Fitting a minibinder to a bacterial DUF86 domain-containing protein

The surface we are covering belongs to a bacterial DUF86 domain-containing protein. It is mostly helical, a stretch of aromatic and aliphatic side chains accompanied by an aspartate, a lysine and a pair of arginines.

Here is the target: MLNKELIKNKLAFIHNDLKMLSLYENCSFQDIVSDFFKHTVVERIIERIINDALDINQHIISEVREEEPPQDYKETFLALAKLEILPKNFSETIAQSVGLRNALVHNYRNLDEKRFYNSIKDCLKDYGKYCELILQYIKKQNGKSYNR

And here is our starting binder, 81 residues long: MRKLLYELIEVAEEVQKEGPNASEALLKRFAKLKSESSKEIAKYSKYSKSNILALVLLVILDGMDGRDSDDIVDRAMSYIQ

This is the structural model for those sequences.
């Protein structure tokens, strides 16, 4: 059974992290890539956002399909598209952020700085939309739209 | 300064734990500690206001993630000099 409180709590964490990330939305490329503190805090915020979204994905898949979530984190976003929770094109787009998250965790020295910088605005847009779509899904499960 | 950072970490951890249920009083204390920590760091560092904010946010995020407070404070102090 879906744990809606768990999902709502993680959406609230993502929302707060998006607010923090927005502080850096208008920084220049040089401001971000040459500044250790700004670079580090943006990395931490983005990683937290993606991890919370992956936790939501895995929970929904586990409870709705009653089977183990995919091992590949990208596939969790695509699975939500098959469940008609996310639009297919959006799921394919946001799934690419898993590659960024993996680069942040494992290959810090080889990080593509331009891809990283561009991810600030991309994450604000994509994870803002993600939260809206997940919230819409939960509200339908509360009964008003449940049978529709 | 250490005392302020420990209080900031403690409150950050509590804000994370309460999530959407965090009281107005807790959030006001959080905002006050963030401001006081930034002002105190500014007295002893050469960093710009935006860099001090980033350092304070790193302390907050580490606290929210439940990392060891002694390690958080020691690392922050090493940057402040």
């Amino acid at each position: 059974m879906l744990n809606k409180e768990l999902i709502k709590n993680k959406l609230a964490f993502i929302h707060n992290d998006l607010k923090m990330l927005s502080l850096y939305e208008n920084c220049s490329f040089q401001d971000i890539v040459s500044d250790f503190f700004k670079h580090t805090v943006v990395e931490r915020i983005i990683e937290r956002i993606i991890n919370d979204a992956l936790d939501i994905n895995q929970h929904i898949i586990s409870e709705v399909r009653e089977e183990e979530p995919p091992q590949d984190y990208k596939e969790t976003f695509l699975a939500l598209a098959k469940l008609e929770i996310l639009p297919k094109n959006f799921s394919e787009t946001i799934a690419q952020s898993v590659g960024l998250r993996n680069a942040l965790v494992h290959n810090y020295r080889n990080l593509d700085e331009k891809r990283f910088y561009n991810s600030i605005k991309d994450c604000l847009k994509d994870y803002g939309k993600y939260c809206e779509l997940i919230l819409q899904y939960i509200k339908k499960q509360n009964g008003k739209s449940y049978n529709r | 300064m250490r005392k302020l950072l420990y209080e900031l970490i403690e409150v950050a951890e509590e804000v994370q734990k309460e999530g959407p249920n965090a009281s107005e009083a807790l959030l006001k204390r959080f905002a006050k500690l963030k401001s006081e920590s930034s002002k105190e760091i500014a007295k002893y560092s050469k960093y710009s206001k935006s860099n001090i904010l980033a350092l304070v946010l790193l302390v907050i995020l580490d606290g929210m993630d439940g990392r060891d407070s002694d390690d958080i404070v020691d690392r922050a102090m090493s940057y402040i000099q």

Every structure and outcome you will meet is computed, not measured. The binder leans mainly on its third helix, and each step swaps residues in the best binder so far, the parent sequence.

We begin with K49P, at a third-helix lysine with no steady target contact. By the model, the variant is far less likely to bind, and we drop it. No reliable pose emerges, perhaps because proline distorts the helix carrying the interface.

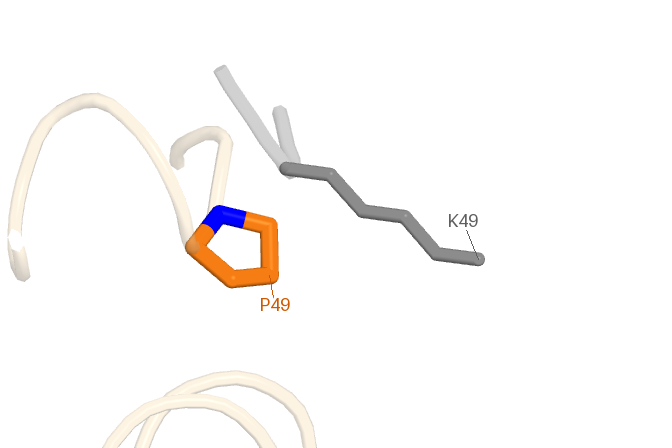
K49P on the earlier pose, with the old side chain gray and the new orange; target residues, blue in close-ups, are too distant to appear here. These views use one predicted model apiece and draw its polar contacts as dashes; some don't hold up in repeat predictions, and the text doesn't count them.

Next, P20I changes a loop proline resting on the target's A12. Predicted binding becomes more likely, so this is our new parent sequence. Isoleucine lies against target K8 and N9, with a backbone hydrogen bond to N9. Removing proline's ring may free the loop to settle there.

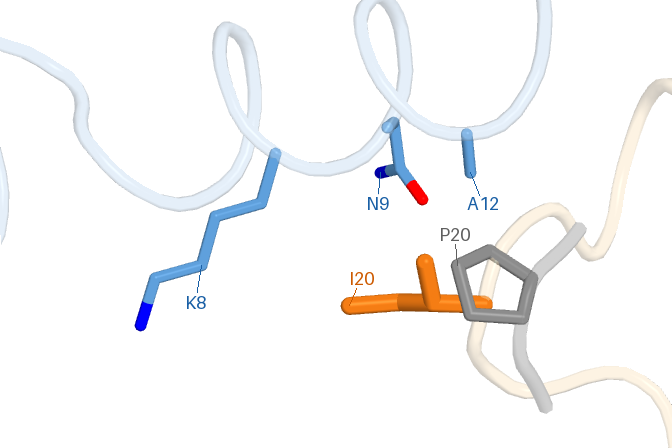
P20I beside target K8, N9 and A12.

M64Q replaces a third-helix methionine that grazes the target's R48. The model finds it less likely to bind, and methionine stays. Glutamine hydrogen-bonds to that arginine, but binder D65 loses its salt bridge there, and binder L61 leaves target M20. The new bond seems to cost more than it brings.

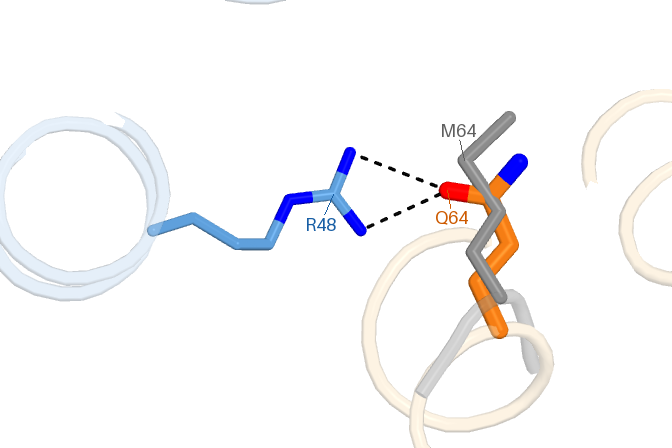
M64Q with target R48.

Now take Q16M+Y47I+L57Y+L58E. In order, the old residues touch the target's F13; its F37; its M20, L23, Y24 and V41, lightly; and its T40 and V41. This combination is far less likely to bind, by the model, and is discarded. It has no dependable pose. Burying glutamate against the target's valine is one suspect, though the swaps cannot be separated.

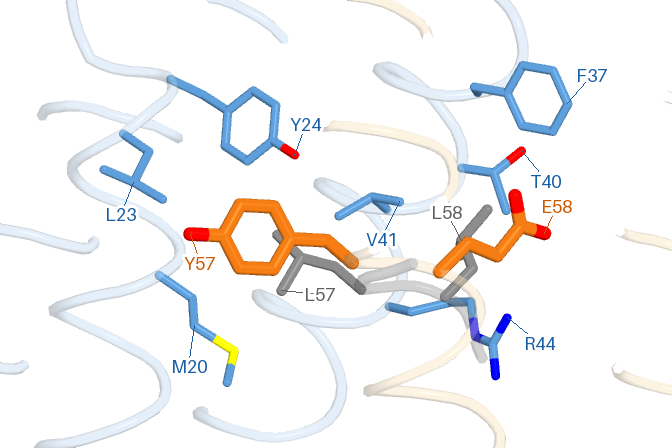
L57Y+L58E among target residues including M20, Y24, T40 and V41.

In N51T, the outgoing third-helix asparagine hydrogen-bonds to target D35 and K38 and touches target F37. The model rates binding more likely, and we carry threonine forward. It keeps the aspartate bond and sits against target D35 and F37, while binder A54 and L55 gain contact with target K38 and F37, respectively. A compact side chain offering both hydroxyl and methyl may seat the helix closer.

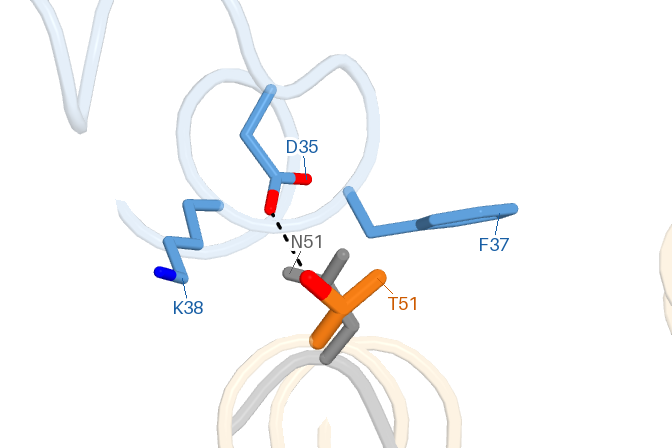
N51T with target D35, F37 and K38.

Consider L55K+L61I+D65E+Y79W. Binder L55 and Y79 touch target F37, binder L61 meets target M20, R44 and R48, and binder D65 pairs with both arginines. Computed binding is much less likely, so the parent sequence stands. With no trustworthy pose, we can only suspect the new lysine, a charge where leucine covered an aromatic ring.

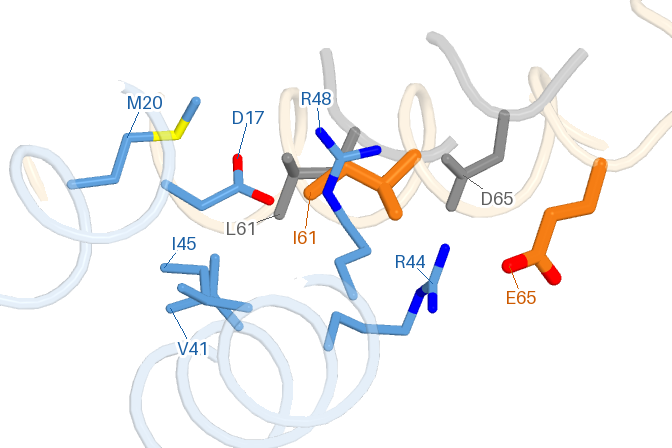
L61I+D65E on the earlier pose, near target M20, R44 and R48.

I20F revisits the loop isoleucine, which contacts target N9. The variant is about as likely to bind, by the model, and isoleucine remains. Phenylalanine keeps the backbone bond and spreads over target E5, K8 and N9, polar neighbours that may offer a ring little reward.

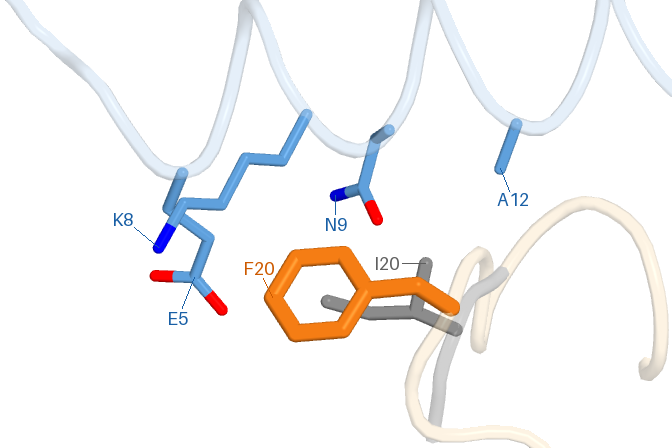
I20F near target E5, K8, N9 and A12.

K34I alters a second-helix lysine without a steady target partner. The predicted chance of binding falls sharply, and we keep lysine. The model cannot place this binder with confidence, and the contacts do not explain why.

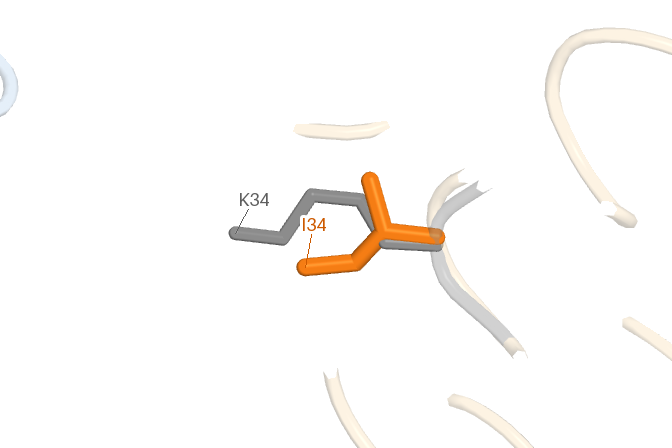
K34I on the earlier pose, with no target residue close enough to draw.

A54K+L58Y+M64P+D65E lies wholly in the third helix. The alanine touches target F37 and K38, and the leucine target F37, T40 and V41; the methionine brushes target R48, and the aspartate bridges target R44 and R48. Binding is far less likely in the model, so nothing carries forward. No convincing complex appears. Proline could break the helix, or the larger side chains could crowd the interface.

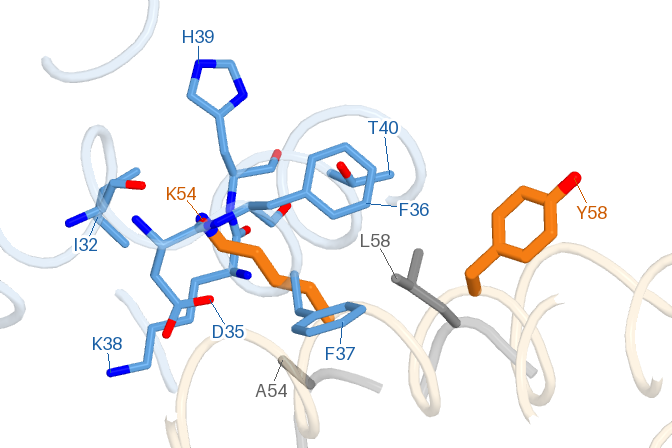
A54K+L58Y on the earlier pose, near target F37, K38 and T40.

Then comes S37V+Y47L+T51N+R67K. The serine has no steady partner, the tyrosine touches target F37, the threonine meets target D35 and F37, and the arginine sits near the target's similarly charged R44. The modelled likelihood of binding hardly moves, and we retain the parent sequence. Valine stays unengaged, leucine covers the same ring, asparagine regains its bond to target K38, and lysine preserves the charge conflict. Undoing the threonine swap shows no net cost, so its companions may compensate.

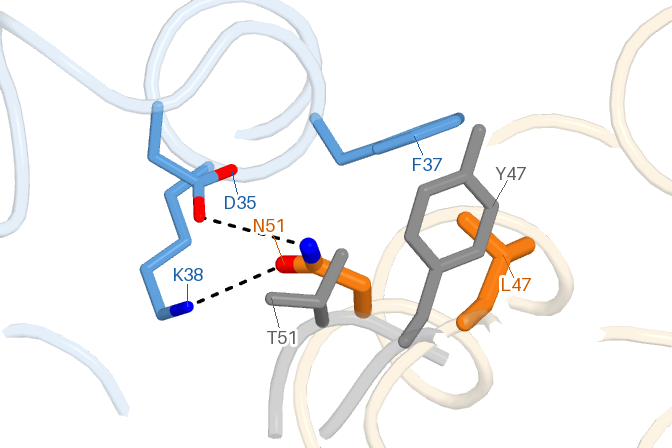
Y47L+T51N with target D35, F37 and K38.

In I20F+L57D+M64Q+R67E, the isoleucine starts against target N9, and the third-helix leucine skims target M20, L23, Y24 and V41. The methionine grazes target R48, and the loop arginine neighbours target R44. This design is more likely to bind, by the model, and becomes the parent sequence.

Phenylalanine now lies on target L11, A12 and H15. Aspartate fits against target M20 and V41 and hydrogen-bonds to target Y24, while glutamine bonds to target R48. Glutamate finds no steady partner but removes the like-charge pairing. Binder A54, I60 and L61 gain packing, though binder L58 leaves target T40. Earlier, I20F alone was neutral and M64Q alone hurt, so the gain may come from the other swaps or from the combination.

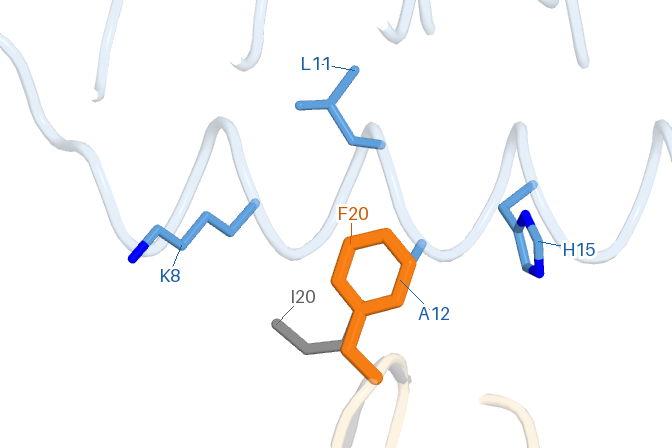
I20F, with the old binder laid onto the new pose, beside target K8, L11, A12 and H15.

D57F replaces that aspartate, nestled by target M20, Y24 and V41. The prediction is that binding becomes far less likely, so aspartate stays. There is no reliable pose; a rigid ring is probably too bulky here, and it cannot hydrogen-bond to the tyrosine as aspartate does.

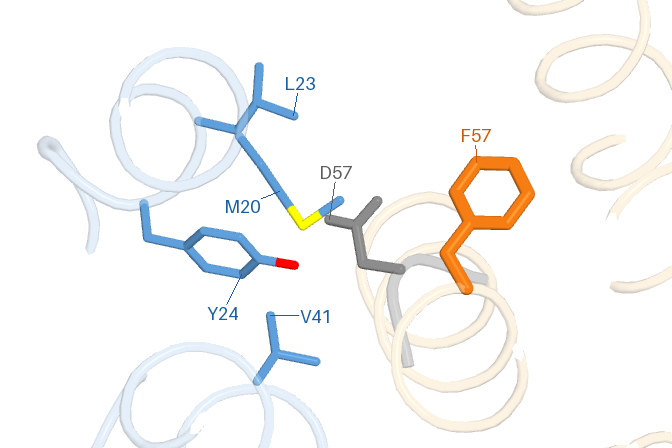
D57F on the earlier pose, with target M20, L23, Y24 and V41.

A54L changes the third-helix alanine facing target Y24, F37 and K38. By the model, it is much less likely to bind, and we set it aside. The binder finds no settled placement, which suggests room for a methyl group and little more.

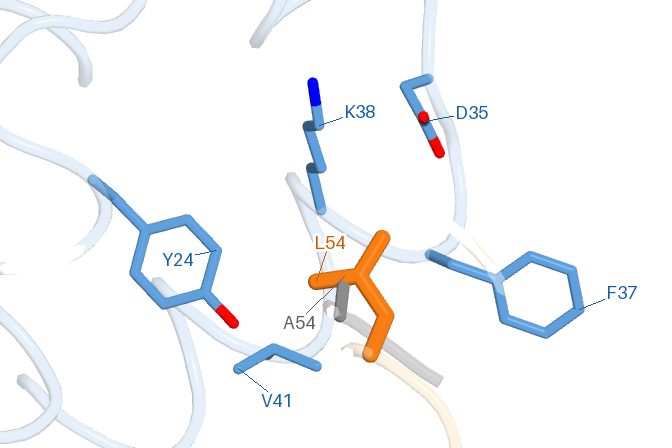
A54L among target residues including Y24, F37 and K38.

Y47F takes the hydroxyl off the loop tyrosine lying on target F37. Predicted binding is about equally likely, leaving the parent sequence in place. The rings still meet, so the hydroxyl looks dispensable, although binder L61 loses a backbone hydrogen bond to target R44.

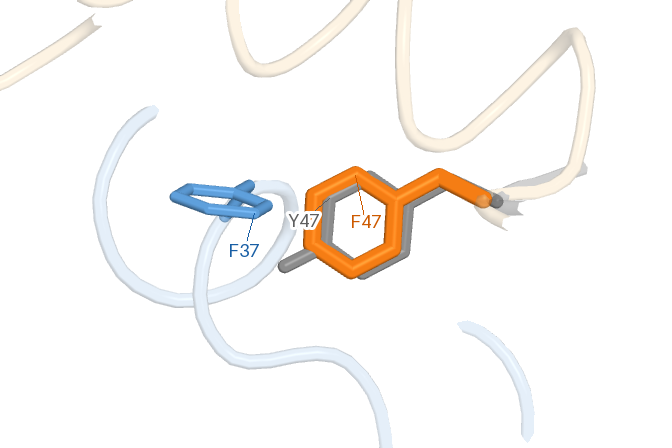
Y47F beside target F37.

With D57Q, we return to the aspartate that bonds to target Y24 and touches target M20 and V41. The model calls this less likely to bind, and we keep aspartate. Glutamine retains those contacts, but binder F20 slips off target L11 and H15, and binder I60 off target M20. Its extra length may nudge the binder out of position.

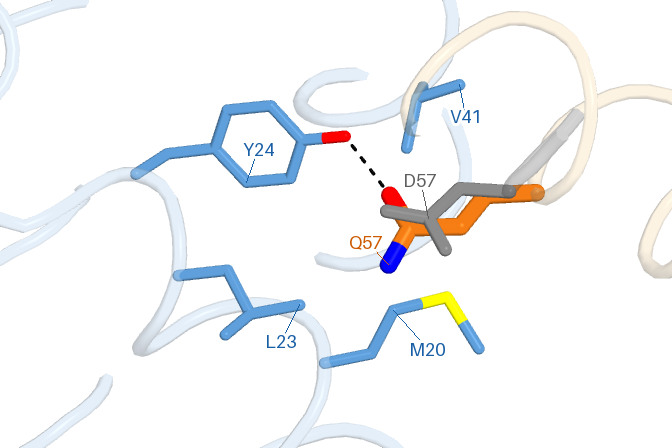
D57Q with target M20, L23, Y24 and V41.

L61I reshapes a third-helix leucine surrounded by target M20, V41, R44, I45 and R48. The computed likelihood of binding is essentially unchanged, and leucine remains. Isoleucine reaches all of these except target R48, while binder L58 regains target T40. Similar hydrophobic bulk apparently suffices.

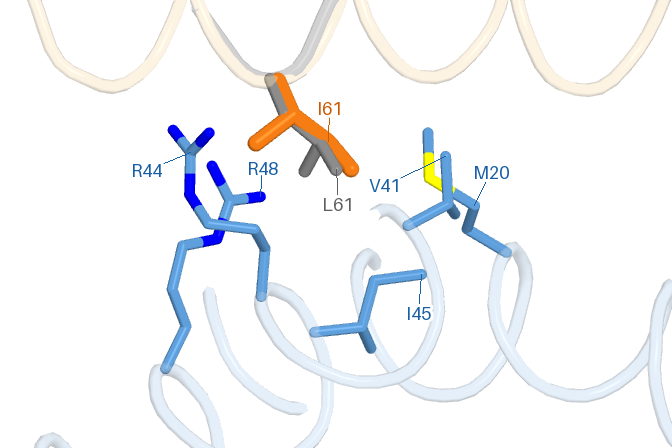
L61I amid target M20, V41, R44, I45 and R48.

L61D swaps the same leucine, between those hydrophobic residues and arginines of the target. This step leaves the design far less likely to bind, by the model, and is not kept. No credible pose results. Despite the nearby positive charges, aspartate probably loses too much packing and is costly to bury.

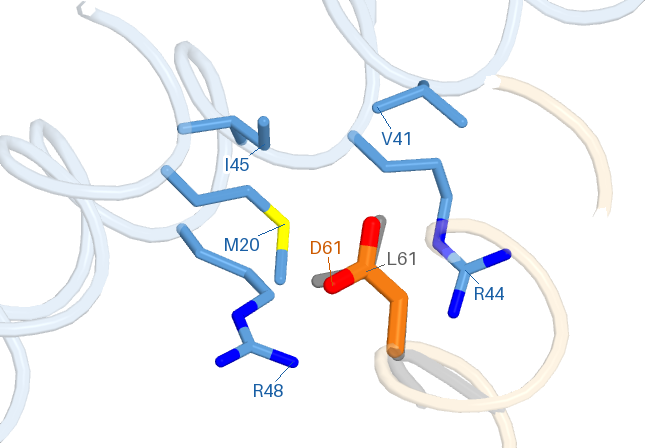
L61D on the earlier pose, amid target M20, V41, R44, I45 and R48.

Y47W puts tryptophan where the loop tyrosine meets target F37. The model sees binding as neither more nor less likely, so tyrosine stays. The larger ring touches the same partner, suggesting that extra size adds little.

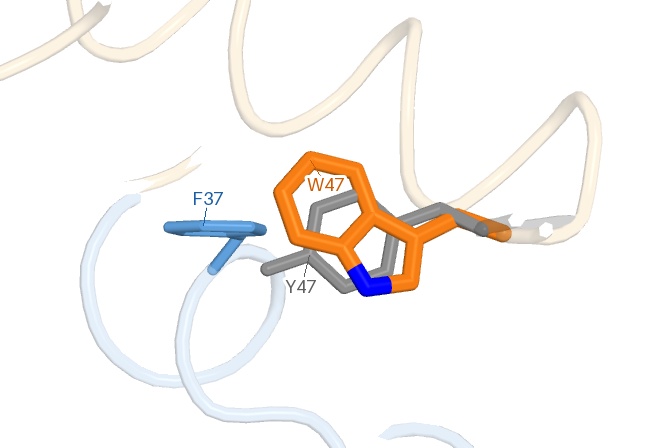
Y47W beside target F37.

The best design overall carries P20F+N51T+L57D+M64Q+R67E. By the model, it is far more likely to bind than our starting binder, and its interface is confidently predicted.

Its sequence is: MRKLLYELIEVAEEVQKEGFNASEALLKRFAKLKSESSKEIAKYSKYSKSTILALVDLVILDGQDGEDSDDIVDRAMSYIQ

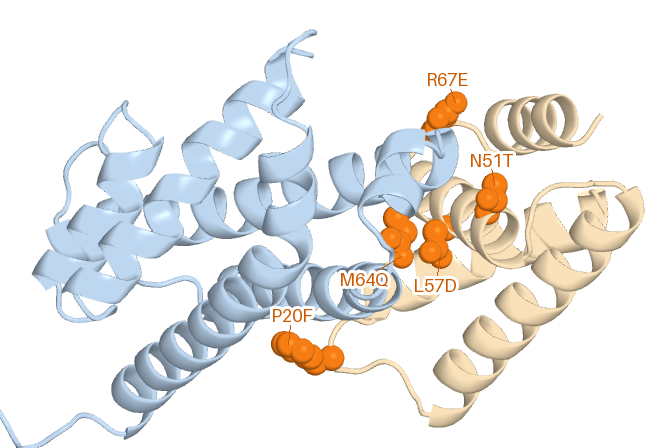
The whole final complex, with the target pale blue, the binder pale orange and side chains that differ from the start as orange spheres.

So what does this target want? The predictions favor an unbroken third helix with a small alanine at binder position 54 and a hydrophobic face built from positions 55, 58, 60 and 61, the last taking leucine or isoleucine. They favor short polar side chains alongside: threonine at 51 for target D35, and aspartate at 57 for target Y24.

The preferred design meets the target's R44 and R48 with binder D62 and D65, and has no positive charge at binder position 67, though that swap is never tested alone. In the binder's loops, isoleucine or phenylalanine suits position 20, and any of the aromatics tried at 47 covers target F37. The predictions warn against proline in the contact helix, bulk at binder positions 54 and 57, and an acid at 61, and against assuming that a residue without target contacts is free to change.